Biochemist: The binder covers a mostly helical surface, with a few loop residues, on a TerB family tellurite resistance protein from Chryseobacterium.

The target sequence is: MGILFSTDTVRSLNKRQKLAMLTVVKTISDNATDSTKRLNQQKILTKYLSTFELNDIAMSNYEQHLIRIDLRSLTPNQRDYFIVMGHELLGSIQDRRLEDYNTLFEAFQSYGNITSSEFSGTIERLRGNSY

The starting minibinder, 66 residues long, is: NKEAIKYHKEKIDEAKEHIKAAKEQLKNAKSKEEKEFAKDFLKFHKILYKFHLKHYKELLKEEAAN

The two are predicted to dock like this:
């Protein structure tokens, strides 16, 4: 059973916040280790593009120097959503080479400005059925 | 195989260009925000560079062994 978020969380995000989150996801998905993982990660990217009602043109127009500012502007609930996006994306490469997972996780942490303890703590809290 | 080797070589080249751009951004940064972005951008692409370089070398070694 996956982690679910209300539609209010998606509605609360402004366009720049959505684009910042999508840019991180796209960059990780563009760096997959093989064609099977690439396809799975592209499916995840496509799902979020549809959910956010955005497309590749909007992403190409996003000023990437704003990414840190836009990700810092997320409320706690919106940040939980972003962490779940990362969890879904990185989980698509789990069970392969732990080293590959750890490397791409580090890239996600760097771009997303997320600590390991924050990431795992958030996922554990959300899976605990407190929602 | 040859497709995977080509893929990782392409990503190495992309990461090199991004690292070069990040170093120039860091050198020219005038604000705290510009410096922080350039540092994150640099770190991010160095991670990707090492990732693709590792896979590229492994694939070349495997191809040579066959």
């Amino acid at each position: 059973m996956g982690i679910l978020f209300s539609t209010d969380t998606v509605r609360s995000l402004n366009k720049r916040q959505k684009l910042a989150m999508l840019t991180v996801v796209k960059t990780i998905s563009d760096n997959a280790t093989d064609s099977t993982k690439r396809l799975n990660q592209q499916k995840i990217l496509t799902k979020y593009l549809s959910t956010f009602e955005l497309n590749d043109i909007a992403m190409s127009n996003y000023e990437q120097h704003l990414i840190r500012i836009d990700l810092r502007s997320l409320t706690p609930n919106q940040r939980d959503y972003f962490i779940v996006m990362g969890h879904e994306l990185l989980g698509s490469i789990q069970d392969r080479r732990l080293e590959d997972y750890n490397t791409l996780f580090e890239a996600f942490q760097s771009y997303g400005n997320i600590t390991s303890s924050e990431f795992s703590g958030t996922i554990e809290r959300l899976r605990g059925n407190s929602y | 195989n040859k497709e995977a080797i080509k893929y990782h070589k392409e990503k190495i080249d992309e990461a090199k260009e991004h690292i070069k751009a990040a170093k120039e951004q860091l050198k020219n940064a005038k604000s705290k925000e510009e410096k922080e972005f350039a540092k994150d951008f640099l770190k991010f692409h160095k991670i990707l560079y090492k990732f693709h370089l590792k896979h590229y070398k492994e694939l070349l070694k495997e191809e040579a062994a066959n």

How do the two meet?

Structural biologist: The binder's second helix lays nonpolar side chains along the target, with charged residues toward either end, while its first helix reaches the target backbone around D30 and A32. All the structures and effects here come from computation, not from measurement. Each step edits the best design so far, the template.

Biochemist: What does K43Y do?

Structural biologist: It comes out behind in the prediction. Binder K43, on the second helix, only grazes target E106 and S110. With tyrosine there is no reliable model of the complex, so the contacts leave the cause open.

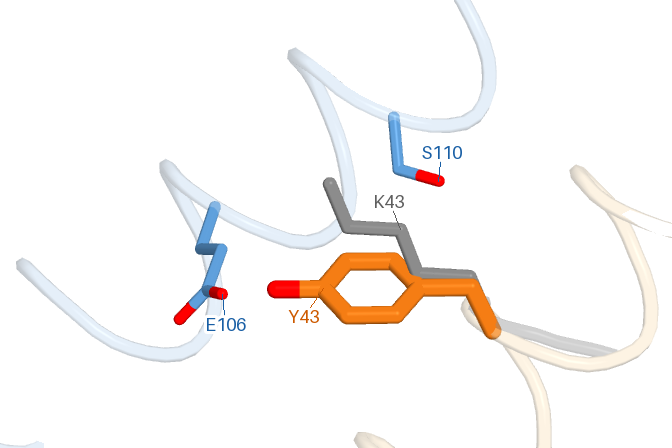
K43Y overlaid on the earlier design's pose near target E106 and S110, with the old side chain gray, the new one orange and target residues blue. Only one of the repeated predictions is pictured each time, with dashes for its possible hydrogen bonds; the text follows the consensus of the predictions, so the two can differ.

Biochemist: And H55Q, farther along that helix?

Structural biologist: That variant is expected to be a weaker binder. Binder H55 rests against target T33 and hydrogen-bonds to D100. Glutamine can form hydrogen bonds too, so the ring's shape may matter, but the variant's placement is too uncertain to tell.

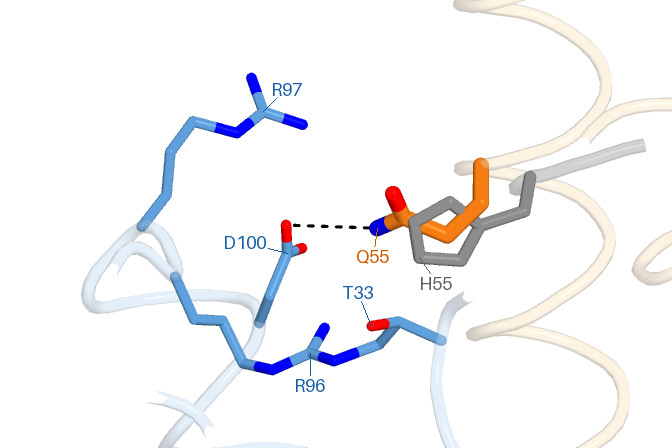
H55Q with target T33, R96, R97 and D100.

Biochemist: What about F51L?

Structural biologist: It is computed to be favorable and enters the template. Binder F51 touches target T33, D100, T103 and L104, whereas leucine in this model keeps only T33. The contacts don't explain the gain, though a smaller nonpolar side chain may let the helix settle more easily.

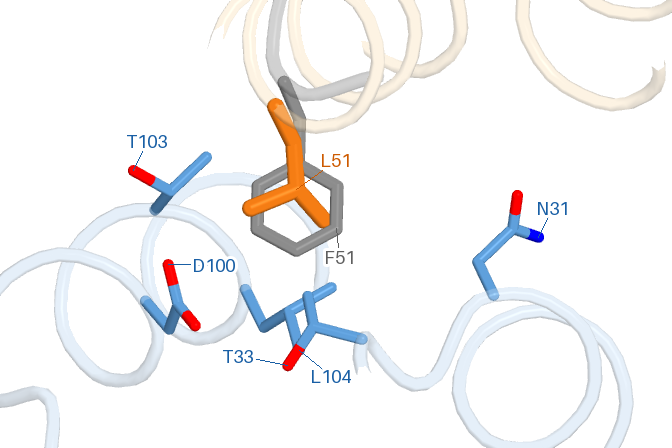
F51L among target N31, T33, D100, T103 and L104.

Biochemist: On the first helix, how does Y7F fare?

Structural biologist: The prediction is essentially unchanged, so tyrosine stays. Binder Y7 hydrogen-bonds to the backbone of target D30 and A32 and leans on R38. Phenylalanine, lacking the hydroxyl, keeps only the R38 contact. Binder H8 and K11 also lose their bonds to the target backbone, at no evident net cost.

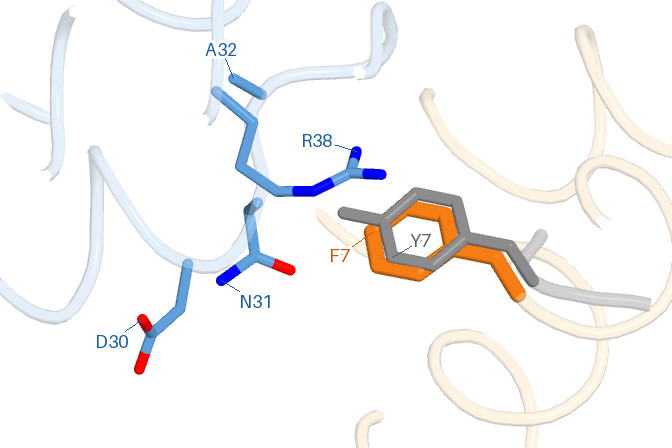
Y7F beside target D30, N31, A32 and R38.

Biochemist: What happens with F44H?

Structural biologist: The edit is computed to be unfavorable. Binder F44, midway along the second helix, sits against target T27, A107 and Y111. The variant cannot be placed with confidence, but a polar imidazole plausibly suits this patch of methyl groups and an aromatic ring poorly.

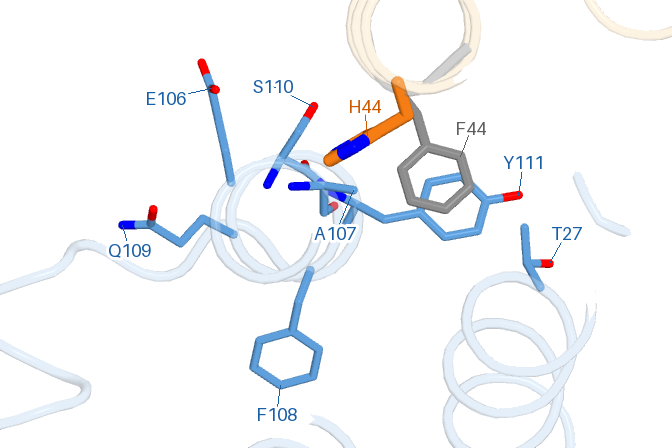
F44H superimposed on the earlier design's pose, with target residues including T27, A107 and Y111.

Biochemist: And a larger ring at position 7, with Y7W?

Structural biologist: It comes out level in the prediction and is not kept. Tryptophan retains the contact with target R38 and the bond to the A32 backbone, but lies against D30 instead of hydrogen-bonding to it. Binder K54 also comes near the similarly charged target R97.

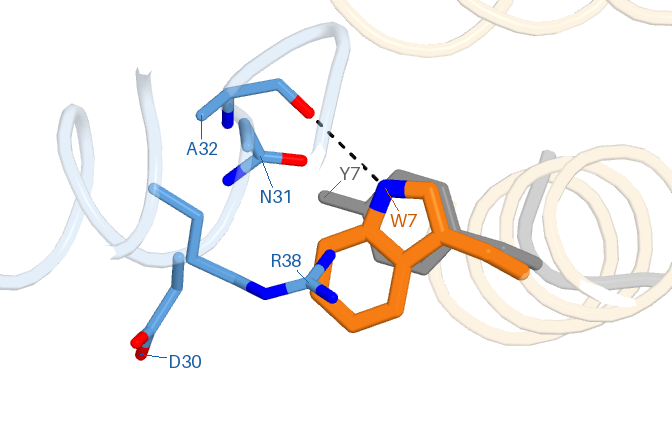
Y7W with target D30, N31, A32 and R38.

Biochemist: Does D40E change anything?

Structural biologist: The computed effect is neutral, and aspartate remains. Binder D40, on the second helix, forms a salt bridge with target R68, while the longer glutamate hydrogen-bonds to target S110 instead. One polar contact may offset the other, although binder H8 also loses its backbone bond to target T33.

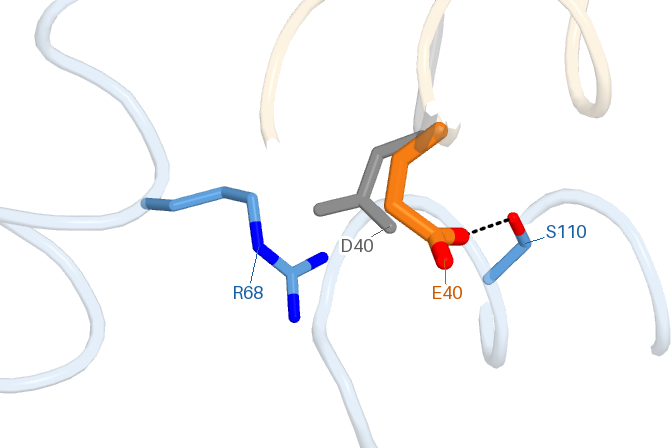
D40E with target R68 and S110.

Biochemist: How about L51H?

Structural biologist: It falls behind in the prediction, so leucine stays. Binder L51 touches target T33, and histidine yields no dependable pose. Since both leucine and phenylalanine give a modelled fit, I infer that polarity is the likelier problem.

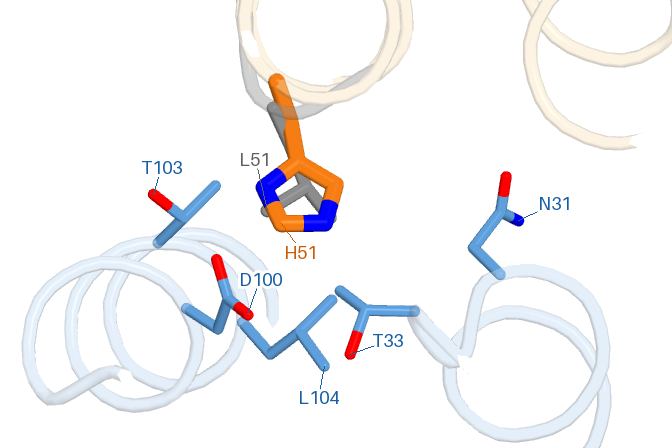
L51H among target N31, T33, D100, T103 and L104.

Biochemist: What does E33V do, near the start of the second helix?

Structural biologist: It comes out ahead in the prediction and is carried forward with F51L. Binder E33 hardly reaches target I69, whereas valine nestles against it. A nonpolar neighbor probably suits that isoleucine better than a carboxylate does. The gain comes even though binder K54 approaches the positive target R97.

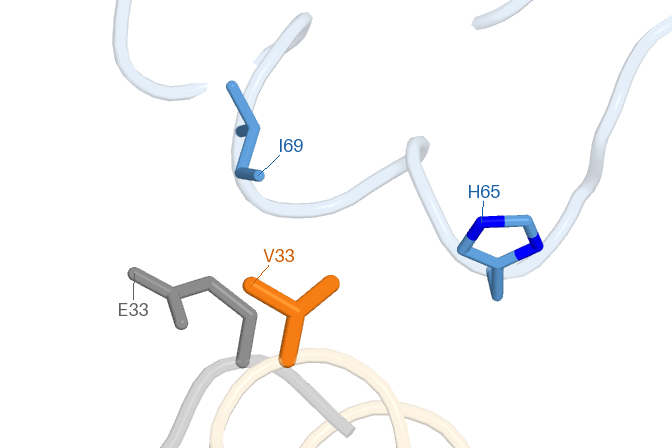
E33V beside target H65 and I69.

Biochemist: And F44L?

Structural biologist: This is expected to be a much stronger binder, and it becomes the template. Leucine meets the same target residues as phenylalanine, T27, A107 and Y111, so new partners don't account for it. Considering histidine's result too, the site seems to prefer a compact aliphatic side chain to a flat ring.

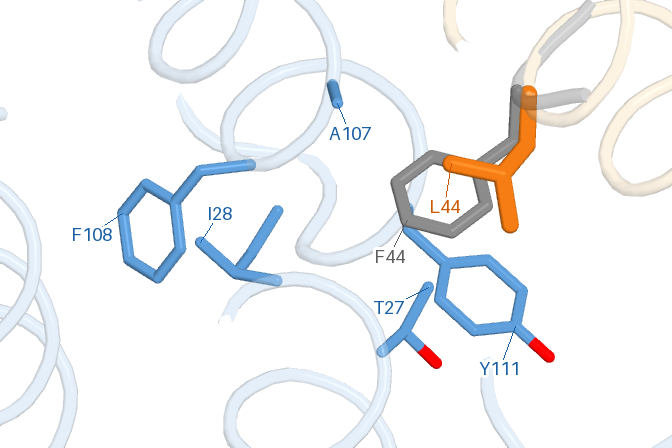
F44L among target T27, I28, A107, F108 and Y111.

Biochemist: How does Y7F behave on this template?

Structural biologist: Again the prediction hardly moves, and Y7 is retained. Phenylalanine keeps its contact with target R38 but gives up the packing against A32 and the backbone bonds to D30 and A32. The hydroxyl appears dispensable in both backgrounds.

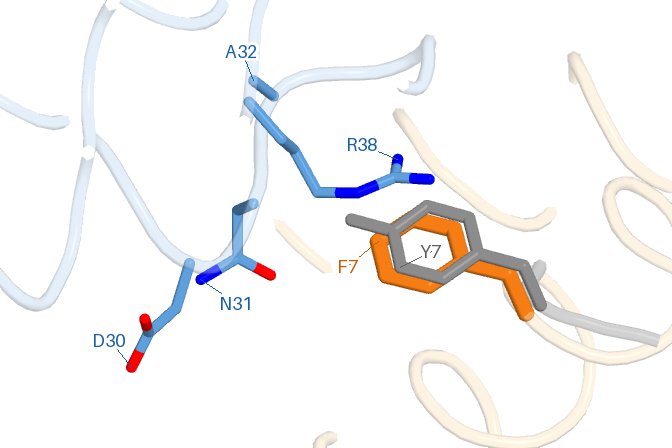
Y7F near target D30, N31, A32 and R38.

Biochemist: What about V33L?

Structural biologist: It is computed to make little difference, so valine stays. Both side chains lie against target I69, and the extra carbon brings no new partner.

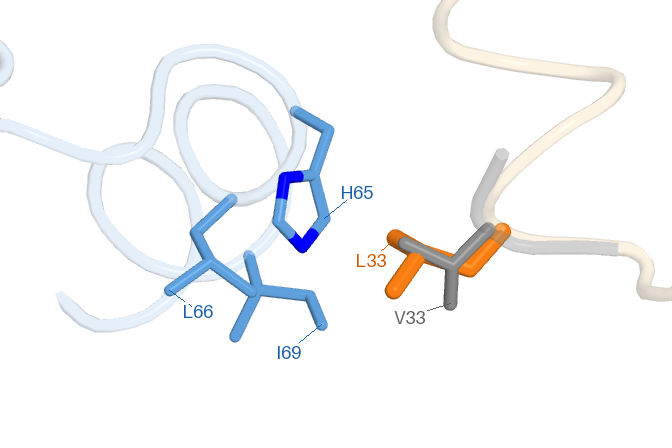
V33L with target H65, L66 and I69.

Biochemist: And the reversal, V33E?

Structural biologist: A weaker binder is expected. Glutamate does reach target I69 in this model, as valine does, so touching it is not enough. With valine and leucine both ahead of glutamate, nonpolar character is probably what counts.

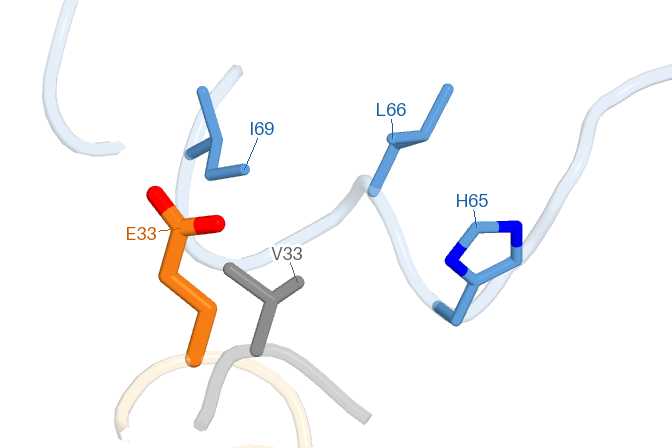
V33E with target H65, L66 and I69.

Biochemist: What comes of L48N?

Structural biologist: It comes out far behind in the prediction. Binder L48, a helical turn from position 44, presses against target N31. Asparagine might seem a natural partner for that amide, but the variant has no trustworthy pose. It may interrupt the nonpolar stripe running from binder L44 to L51.

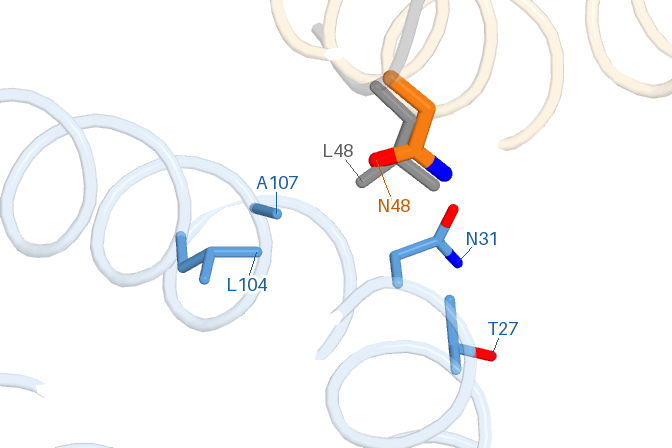
L48N overlaid on the earlier design's pose, with target T27, N31, L104 and A107.

Biochemist: A turn farther on, how does H52F do?

Structural biologist: It is computed to be unfavorable. Binder H52 both touches and hydrogen-bonds to target N31, while phenylalanine cannot make that bond and shifts to target T33. Binder K11 picks up target N31 and binder E34 meets target H65. However, binder Y7 loses its bond to target D30, and binder H8 and K43 stop packing against target T33 and S110, respectively. The new contacts apparently fail to repay these losses.

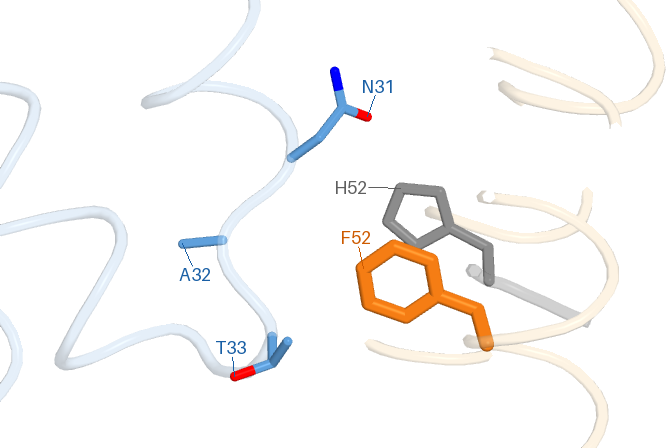
H52F beside target N31, A32 and T33.

Biochemist: What about E58Y?

Structural biologist: It roughly ties with the template in the prediction and is not adopted. Binder E58, late in the second helix, forms a salt bridge with target R97, whereas tyrosine finds no lasting partner. Binder K54 also ceases to sit near R97, so reduced repulsion may balance the lost attraction.

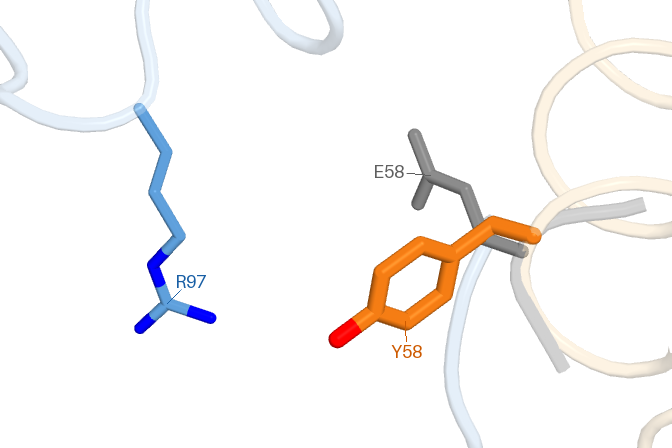
E58Y with target R97.

Biochemist: And H8Y, on the first helix?

Structural biologist: That variant is expected to be a much weaker binder. Binder H8 rests on target T33 and hydrogen-bonds to its backbone. Tyrosine keeps the bond but loses the packing, and binder Y7 loses its bond to the target D30 backbone. The larger ring may fit this loop poorly, though the contacts don't fully explain so large a drop.

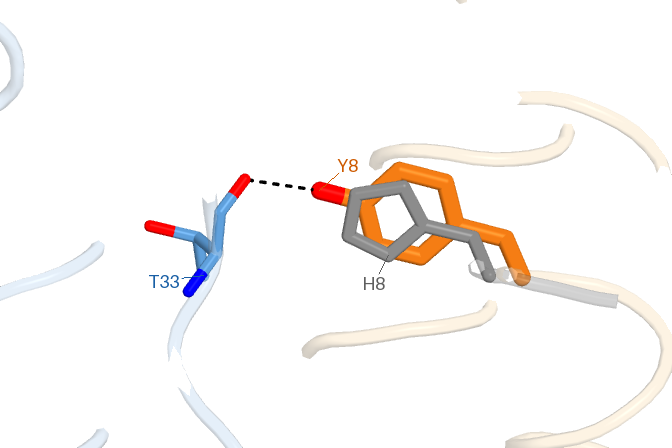
H8Y with target T33.

Biochemist: Which design is best overall?

Structural biologist: The template carrying E33V+F44L+F51L, which comes out far ahead of the start in the prediction. Its interface is modelled with confidence, and here binder L51 reaches target D100, T103 and L104 as well as T33.

Its sequence is: NKEAIKYHKEKIDEAKEHIKAAKEQLKNAKSKVEKEFAKDFLKLHKILYKLHLKHYKELLKEEAAN

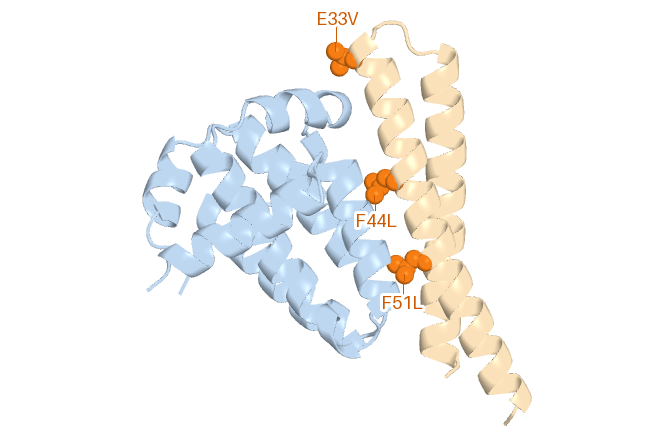
The whole final complex, with the target pale blue, the binder pale orange and the side chains changed by E33V+F44L+F51L as orange spheres.

Biochemist: So what does this target want from a binder?

Structural biologist: The predictions favor a largely aliphatic face on the second helix: leucine at 44 against target T27, A107 and Y111, leucine at 48 against target N31, leucine at 51 by target T33, and valine or leucine at 33 against target I69. Binder F37 and I47 extend that face, though no step tests them.

They also favor keeping histidines at binder positions 8, 52 and 55, which combine packing with hydrogen bonds to the target's T33 backbone, N31 and D100, respectively, although each is compared with just one alternative. Binder position 7 accepts tyrosine, phenylalanine or tryptophan, and D40E and E58Y each give up a salt bridge with little computed effect.

The things to avoid in the binder, by these predictions, are polar replacements at 44, 48 and 51, phenylalanine in place of leucine at 44 or 51, glutamate at 33, tyrosine at 8 or 43, phenylalanine at 52 and glutamine at 55.